# Substitutions in a nanobody modelled against a DUF2795 domain-containing protein

The surface covered by the binder is a group of helices and an adjoining loop on a DUF2795 domain-containing protein from Actinomycetospora. All structures and binding outcomes described here are computed, not measured.

Target sequence: MEDVKASAFADLLQDVAFPVRRPQIAAAVEGRGVDPLVRRKIEQIPDREYTDVFDIVVALSLTPAHLKGRRPL

Starting nanobody: QVQLQESGGGLVQPGGSLRLSCAASGDVLSITNAGWYRQAPGHQRELVAVKLLFDLLKYTESVKGRFTISRDNARKMVYLQMNSLKPEDTAVYYCNAHVLPDDDDDDEEYEYWGQGTQVTVSS

Structure prediction before any mutation:
């Protein structure tokens, strides 16, 4: 069950050639059924080279999701 | 509001075990990420164990095979089982969690930290 979720995310990136940067990750998931929270996190992770899927998952997990301009102060 | 509170720290001899607990209380809809960090005097805070997205795990190398992170979502608890403790594990241990609050504004995740619990491994 837990492995299915990780495998599903990895499958979204199966056509991606590593290393990749944030724009390539965002493009790879565009139009696919990605959890809205995960999609928002992809927009906020550092724009650096990512070496594999696990490297991306770590960055997503450690980056809180924020929607600029949507939360009142 | 959300608060994190650690417990279970203490003094233990080398080779011993401790179980740290972290209770999340307040307006918690879900915990999306949880982890344990530690800081020894004169050192930067370091990642010890993190439960990542998709139920994946990350441990710092020095604790692999000895420490186990776990979570009880129903009770909003995060645990760190620490076995085969060494003097090098002496530090203040902090619970960290990312939380989706139970309110109308579900579009933002917040990061919380506990106040820390001391673990001392000494003969």
């Amino acid at each position: 069950m837990e492995d299915v979720k990780a495998s599903a995310f990895a499958d979204l990136l199966q056509d991606v050639a590593f290393p990749v940067r944030r724009p390539q990750i965002a493009a790879a998931v565009e139009g696919r059924g990605v959890d809205p929270l995960v999609r928002r996190k992809i927009e906020q992770i550092p724009d650096r080279e990512y070496t594999d899927v696990f490297d991306i998952v770590v960055a997503l997990s450690l980056t809180p999701a924020h929607l600029k301009g949507r939360r009142p102060l | 509001q959300v608060q994190l509170q650690e417990s279970g720290g203490g003094l233990v001899q080398p080779g011993g075990s401790l179980r740290l607990s972290c209770a999340a209380s307040g307006d918690v809809l879900s915990i999306t990420n949880a982890g344990w960090y530690r800081q020894a005097p004169g050192h930067q805070r370091e990642l010890v164990a993190v439960k990542l997205l998709f139920d994946l795990l990350k441990y710092t190398e020095s604790v692999k095979g000895r420490f186990t992170i776990s979570r009880d979502n129903a009770r909003k608890m995060v645990y760190l089982q620490m076995n085969s403790l060494k003097p090098e594990d002496t530090a203040v241990y902090y619970c960290n969690a990312h939380v989706l609050p139970d309110d109308d504004d579900d579009d933002e995740e917040y990061e919380y930290w506990g106040q820390g619990t001391q673990v001392t491994v000494s003969s």

Numbering is sequential along each chain, not by an antibody convention. Initially, the binder's CDR2 covers the target's helical residues A6, F9, V57 and V58, CDR1 meets target L37 and S61, and CDR3 follows the target loop from P64 to L67. Each step is compared with the reference, the best design so far.

## 1. Positions 32 and 110

The variant with T to F at position 32 and Y to D at position 110 is seemingly a weaker binder when modelled with the target. Binder F32 retains contact with target L37, while position 110 gives up a marginal approach to target R71. The pose shifts, drawing binder L52 off target F54 and V57, which may explain the decline. The starting design remains the reference.

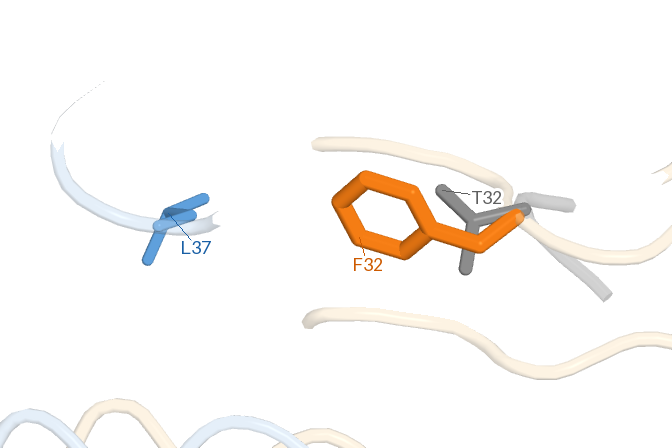
T to F at position 32 near target L37, with the old side chain gray, the new one orange and target residues blue. In every panel, a dashed line is a polar contact in that particular model; only those that persist from model to model count as bonds in the text.

## 2. Positions 52 and 98

L to Y at position 52 with H to G at position 98 has essentially no predicted effect. Binder Y52 keeps target V58 and S61 but loses F54 and V57, and G98 abandons target S61, L62 and P64. These losses leave the even result unexplained, and neither substitution is retained.

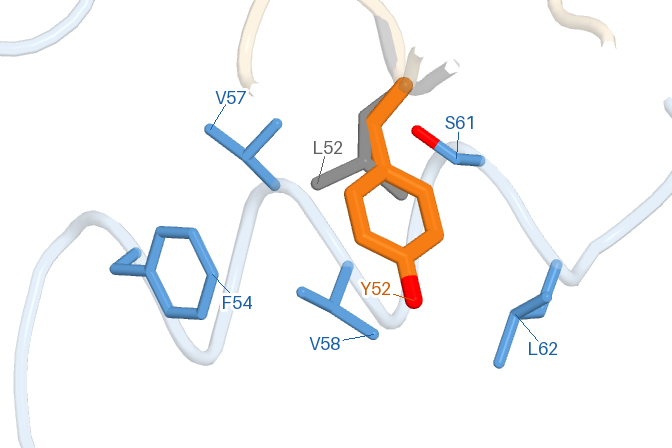
L to Y at position 52, with target F54, V57, V58, S61 and L62.

## 3. Positions 98 and 107

Introducing H to F at position 98 and D to Y at position 107 should make binding tighter. Position 98 gives up a hydrogen bond to the target's S61 backbone, and its new ring lies along target L62, T63 and P64. Position 107 moves from target L67 to R40. A nonpolar ring plausibly suits the leucine and proline, although either substitution could be responsible. Both enter the reference.

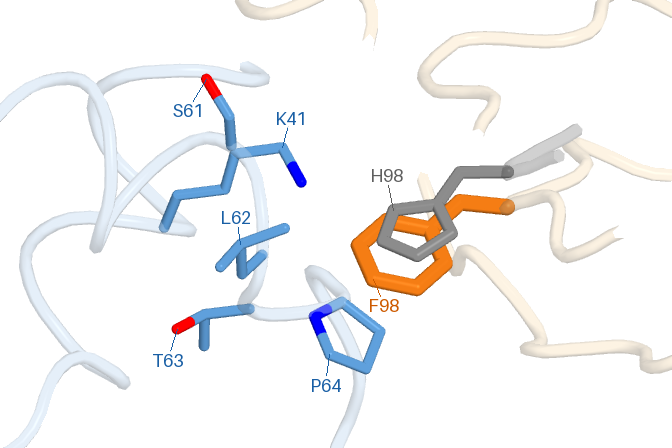
H to F at position 98, with target K41 and S61 to P64.

## 4. Positions 52 and 53

Under L to D at position 52 and L to V at position 53, predicted affinity falls steeply, and the binder cannot be placed reliably. The original leucines cover target F54, V57, V58, L60 and S61. Burying a carboxylate on this largely nonpolar helix face is probably costly, but the new contacts are unknown. The pair is discarded.

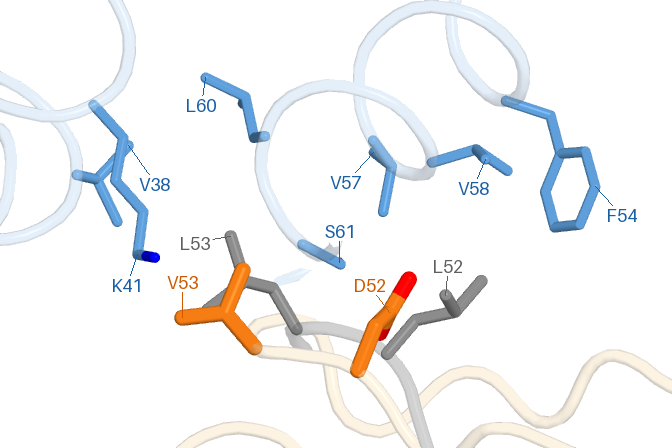
L to D at position 52 and L to V at position 53, overlaid on the earlier pose near target F54, V57, V58, L60 and S61.

## 5. Positions 33 and 55

Modelling makes the variant with N to V at position 33 and D to G at position 55 a stronger binder. Binder V33 rests against target S61 in place of a hydrogen bond to its backbone, and binder L53 gains target K41. Glycine removes a charge near the target's acidic E2 and D3. Snugger packing or reduced repulsion could account for the gain, and both substitutions are carried forward.

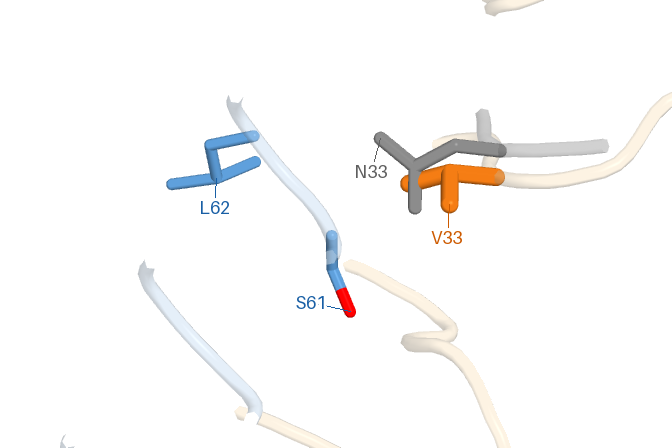
N to V at position 33, with target S61 and L62.

## 6. Positions 54 and 101

F to L at position 54 with P to R at position 101 is computed to be unfavorable. Binder L54 keeps target K5, A6 and F9 but no longer reaches V38 or V57, suggesting that it underfills the site. Position 101 has no lasting contact either way, though losing proline could loosen CDR3. The reference stands.

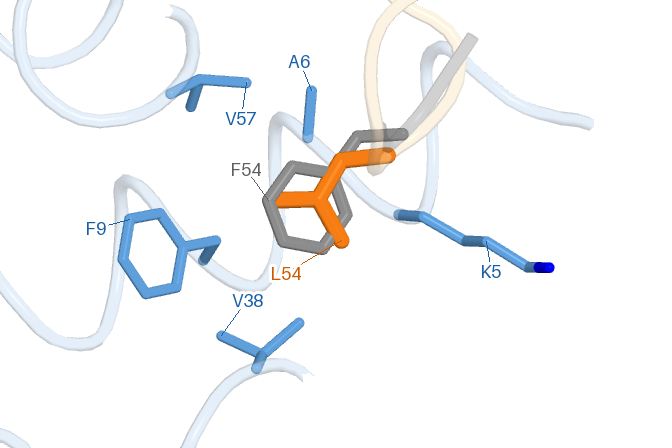
F to L at position 54, with target K5, A6, F9, V38 and V57.

## 7. Position 107

Y to Q at position 107 should leave binding about the same. The tyrosine, which in the current reference lies against target P36 and L37, gives way to a residue that hydrogen-bonds through its backbone to target R40. The ring thus appears dispensable, although the reference keeps it.

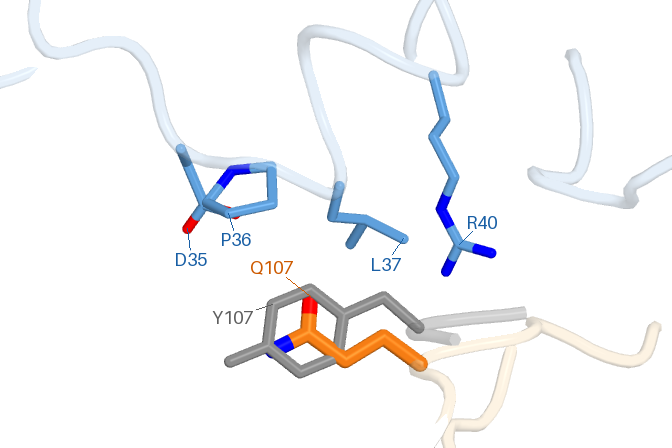
Y to Q at position 107, with target D35, P36, L37 and R40.

## 8. Positions 103 and 106

Under D to S at position 103 and D to E at position 106, predicted affinity hardly moves. Position 103 stays clear of the target, and position 106 loses its backbone hydrogen bond to target R40, apparently at little cost. Neither substitution is adopted.

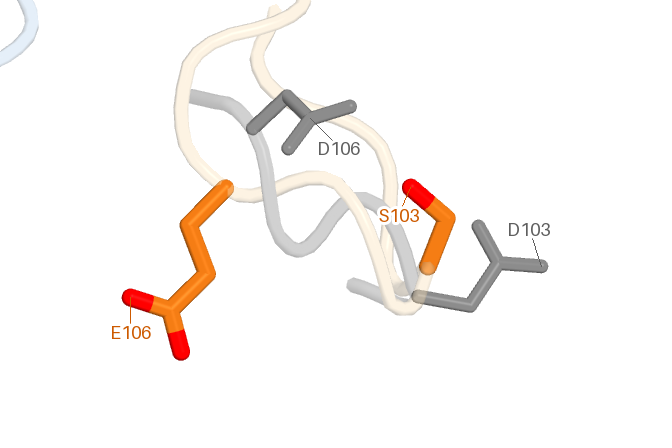
D to S at position 103 and D to E at position 106, with the old binder overlaid on the new pose and no target residue close enough to draw.

## 9. Positions 51 and 53

The variant with K to P at position 51 and L to V at position 53 is, in the model, a much weaker binder. The shorter V53 keeps target L60 and its backbone hydrogen bond to target S61, but loses side-chain contact with K41 and S61. Position 51 is marginal to the interface, yet proline may distort CDR2, and binder V33 also leaves target S61. The reference is unchanged.

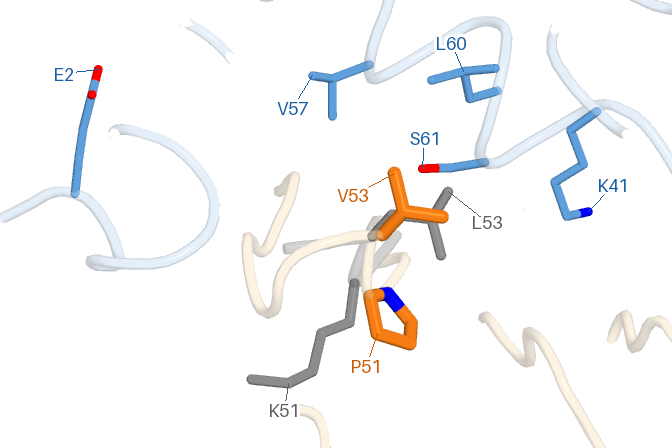
K to P at position 51 and L to V at position 53, with target E2, K41, V57, L60 and S61.

## 10. Positions 54 and 106

F to L at position 54 with D to G at position 106 is predicted to be strongly unfavorable. Binder L54 again falls short of target V38, and G106 loses the backbone bond to target R40. Since step 8 tolerates losing that bond, poorer filling at 54 or a more flexible CDR3 is the likelier cause. Neither change is kept.

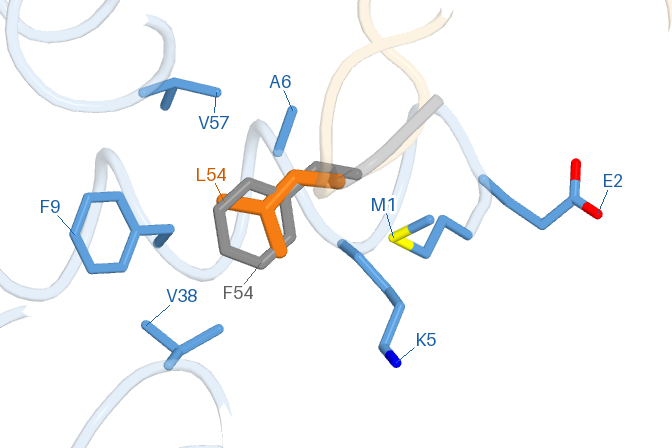
F to L at position 54, with target K5, A6, F9, V38 and V57.

## 11. Positions 106 and 108

Adding D to E at position 106 and E to D at position 108 should make little difference to binding. Position 106 again releases target R40. The shorter D108 loses side-chain contact with target H66 and L67 but retains the hydrogen bond to the L67 backbone, so either acid appears adequate. The reference stands.

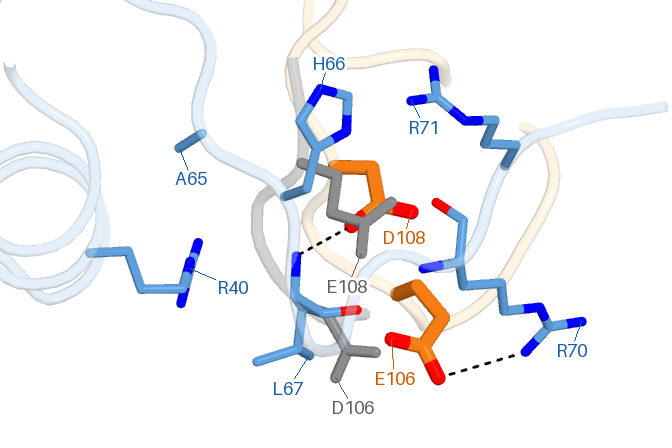
D to E at position 106 and E to D at position 108, with target R40, H66, L67, R70 and R71.

## 12. Position 57

Under L to T at position 57, predicted affinity rises. Both side chains only graze target F54, but the neighboring binder K58 now lies against that ring, and binder E109 regains target P64. The benefit is probably indirect, perhaps because a β-branched residue favors the local strand conformation. This variant becomes the reference.

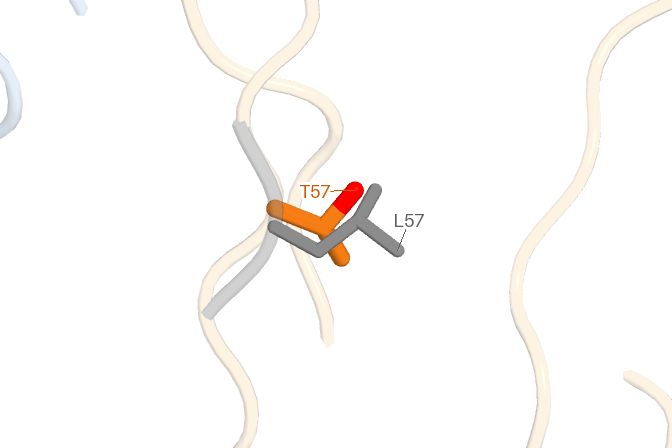
L to T at position 57, with no target residue close enough to draw.

## 13. Position 108

The variant with E to R at position 108 is modelled as a weaker binder. The arginine gains a hydrogen bond to target H66 but loses L67, and binder D106 disengages from target R40 and L67. A positive charge may be poorly suited to a target segment that carries K68, R70 and R71. Glutamate is retained.

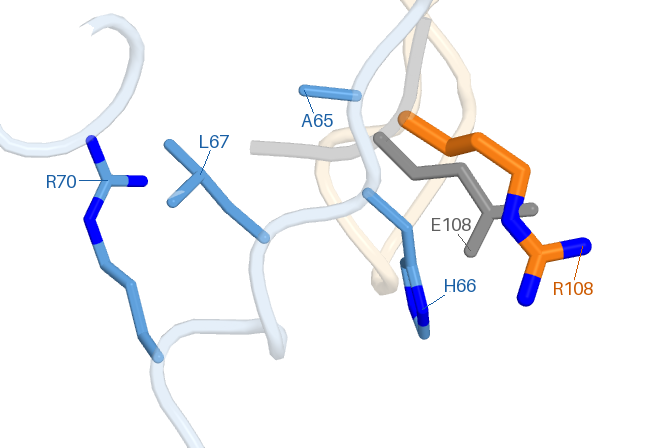
E to R at position 108, with target A65, H66, L67 and R70.

## 14. Position 98

F to Y at position 98 is unfavorable in the prediction. The ring still meets target L62 and P64, and the hydroxyl adds a hydrogen bond to the L62 backbone, while binder K58 loses target F54. The new bond may not repay the cost of desolvating and accommodating the hydroxyl. Phenylalanine stays.

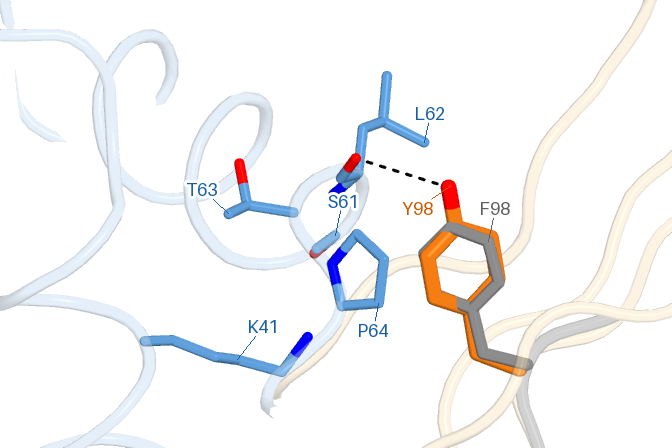
F to Y at position 98, with target K41 and S61 to P64.

## 15. Positions 52 and 109

Introducing L to R at position 52 and E to Y at position 109 should make binding far weaker, and no dependable pose emerges. Arginine brings charge to the leucine's nonpolar site, and tyrosine cannot reproduce the salt bridge from binder E109 to target K41. Either could disrupt the complex, and both are dropped.

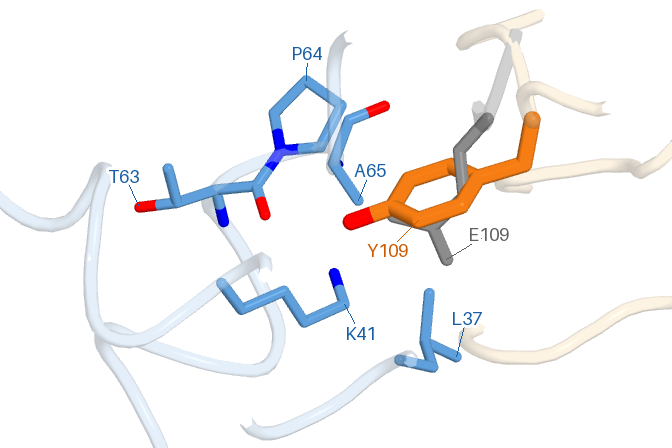
E to Y at position 109, overlaid on the earlier pose near target L37, K41, T63, P64 and A65.

## 16. Position 100

Under L to Y at position 100, computed affinity declines. The leucine has no persistent contact, whereas the tyrosine reaches target L37. Binder D106 loses its bond to target R40, but that loss is tolerated elsewhere, so the contacts do not explain the result. Leucine is retained.

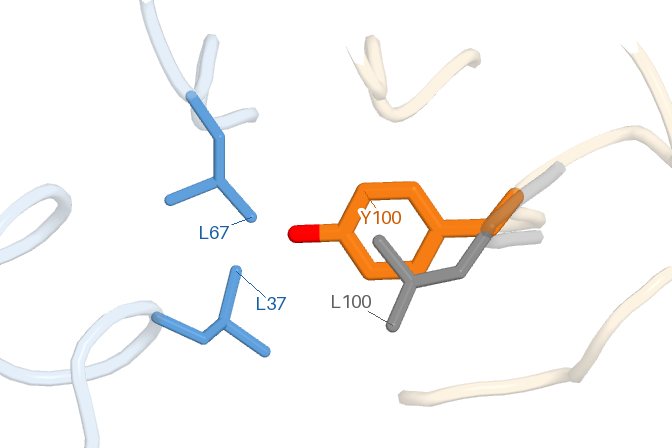
L to Y at position 100, with target L37 and L67.

## 17. Positions 29 and 107

The variant with L to K at position 29 and Y to Q at position 107 is seemingly no different as a binder in the model. Position 29 remains off the interface. Binder Q107 exchanges target P36 and L37 for L67 and a hydrogen bond to R40, apparently an even trade. The reference is unchanged.

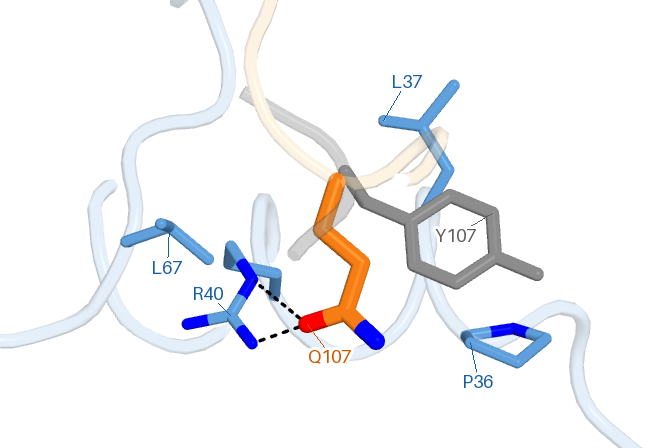
Y to Q at position 107, with target P36, L37, R40 and L67.

## 18. Positions 58 and 106

K to V at position 58 with D to E at position 106 is computed to be highly unfavorable. The valine keeps target F54 but misses target V58, and binder L52 loses target F54 and V57. Binder E106 leaves target R40 and L67. Because E106 is tolerated in steps 8 and 11, suspicion falls on the loss of lysine's long side chain. The pair is discarded.

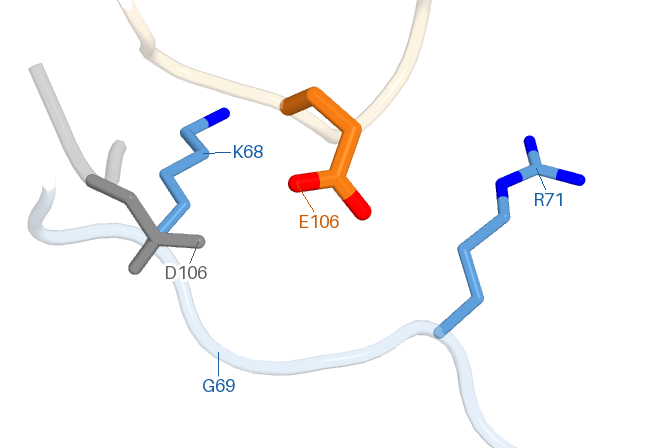
D to E at position 106 near target K68, G69 and R71, with the old binder overlaid on the new pose.

## 19. Positions 54 and 58

Adding F to L at position 54 and K to I at position 58 should weaken binding greatly. Binder L54 gains target V4 and a backbone hydrogen bond with A6 but again misses V38. Binder I58, like valine, fails to reach target V58, and binder L52 again loses target F54 and V57. Both smaller side chains plausibly leave the helices less well covered, and neither is kept.

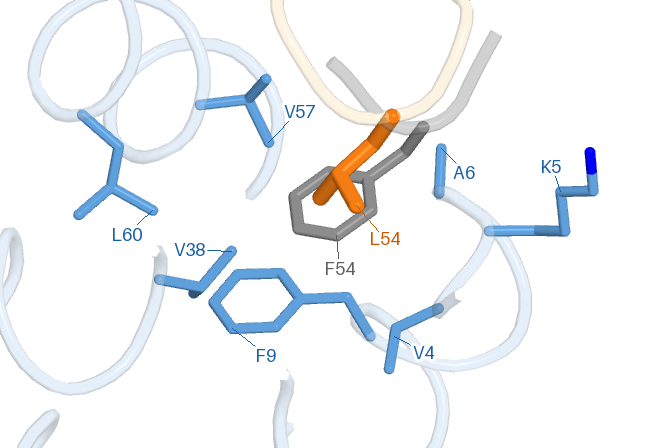
F to L at position 54, with target V4, K5, A6, F9, V38, V57 and L60.

## The resulting design and the target's preferences

The best design is that of step 12, which differs from the start by V33, G55, T57, F98 and Y107. It is predicted to bind far better than the starting nanobody, with a confidently modelled interface.

Final sequence: QVQLQESGGGLVQPGGSLRLSCAASGDVLSITVAGWYRQAPGHQRELVAVKLLFGLTKYTESVKGRFTISRDNARKMVYLQMNSLKPEDTAVYYCNAFVLPDDDDDYEEYEYWGQGTQVTVSS

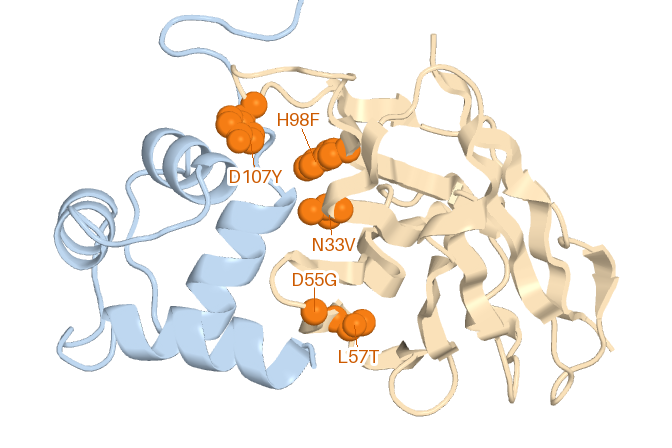
The final complex, with the target pale blue, the binder pale orange and side chains that differ from the start as orange spheres.

The predictions favor a hydrophobic CDR2 over the target's helices. Binder L52 covers target F54, V57 and V58, binder L53 spans target K41, L60 and S61, and the ring of binder F54 reaches from target F9 to V38. Binder K58 supplies the length to meet target V58, with threonine preferred to leucine beside it at 57. Along the target's S61 to L67 stretch, the favored binder has valine at 33, phenylalanine at 98, an acid at 108, and glutamate at 109 paired with target K41. Glycine at 55 enters together with V33, so their contributions remain unresolved. Binder position 107 accepts tyrosine or glutamine.

The predictions disfavor arginine at binder position 108 and tyrosine at 98 or 100, each tested alone, even though each adds an interaction. On evidence from paired substitutions only, they also argue against charge at 52, proline at 51, smaller side chains at 53, 54 or 58, and loss of the acid at 109.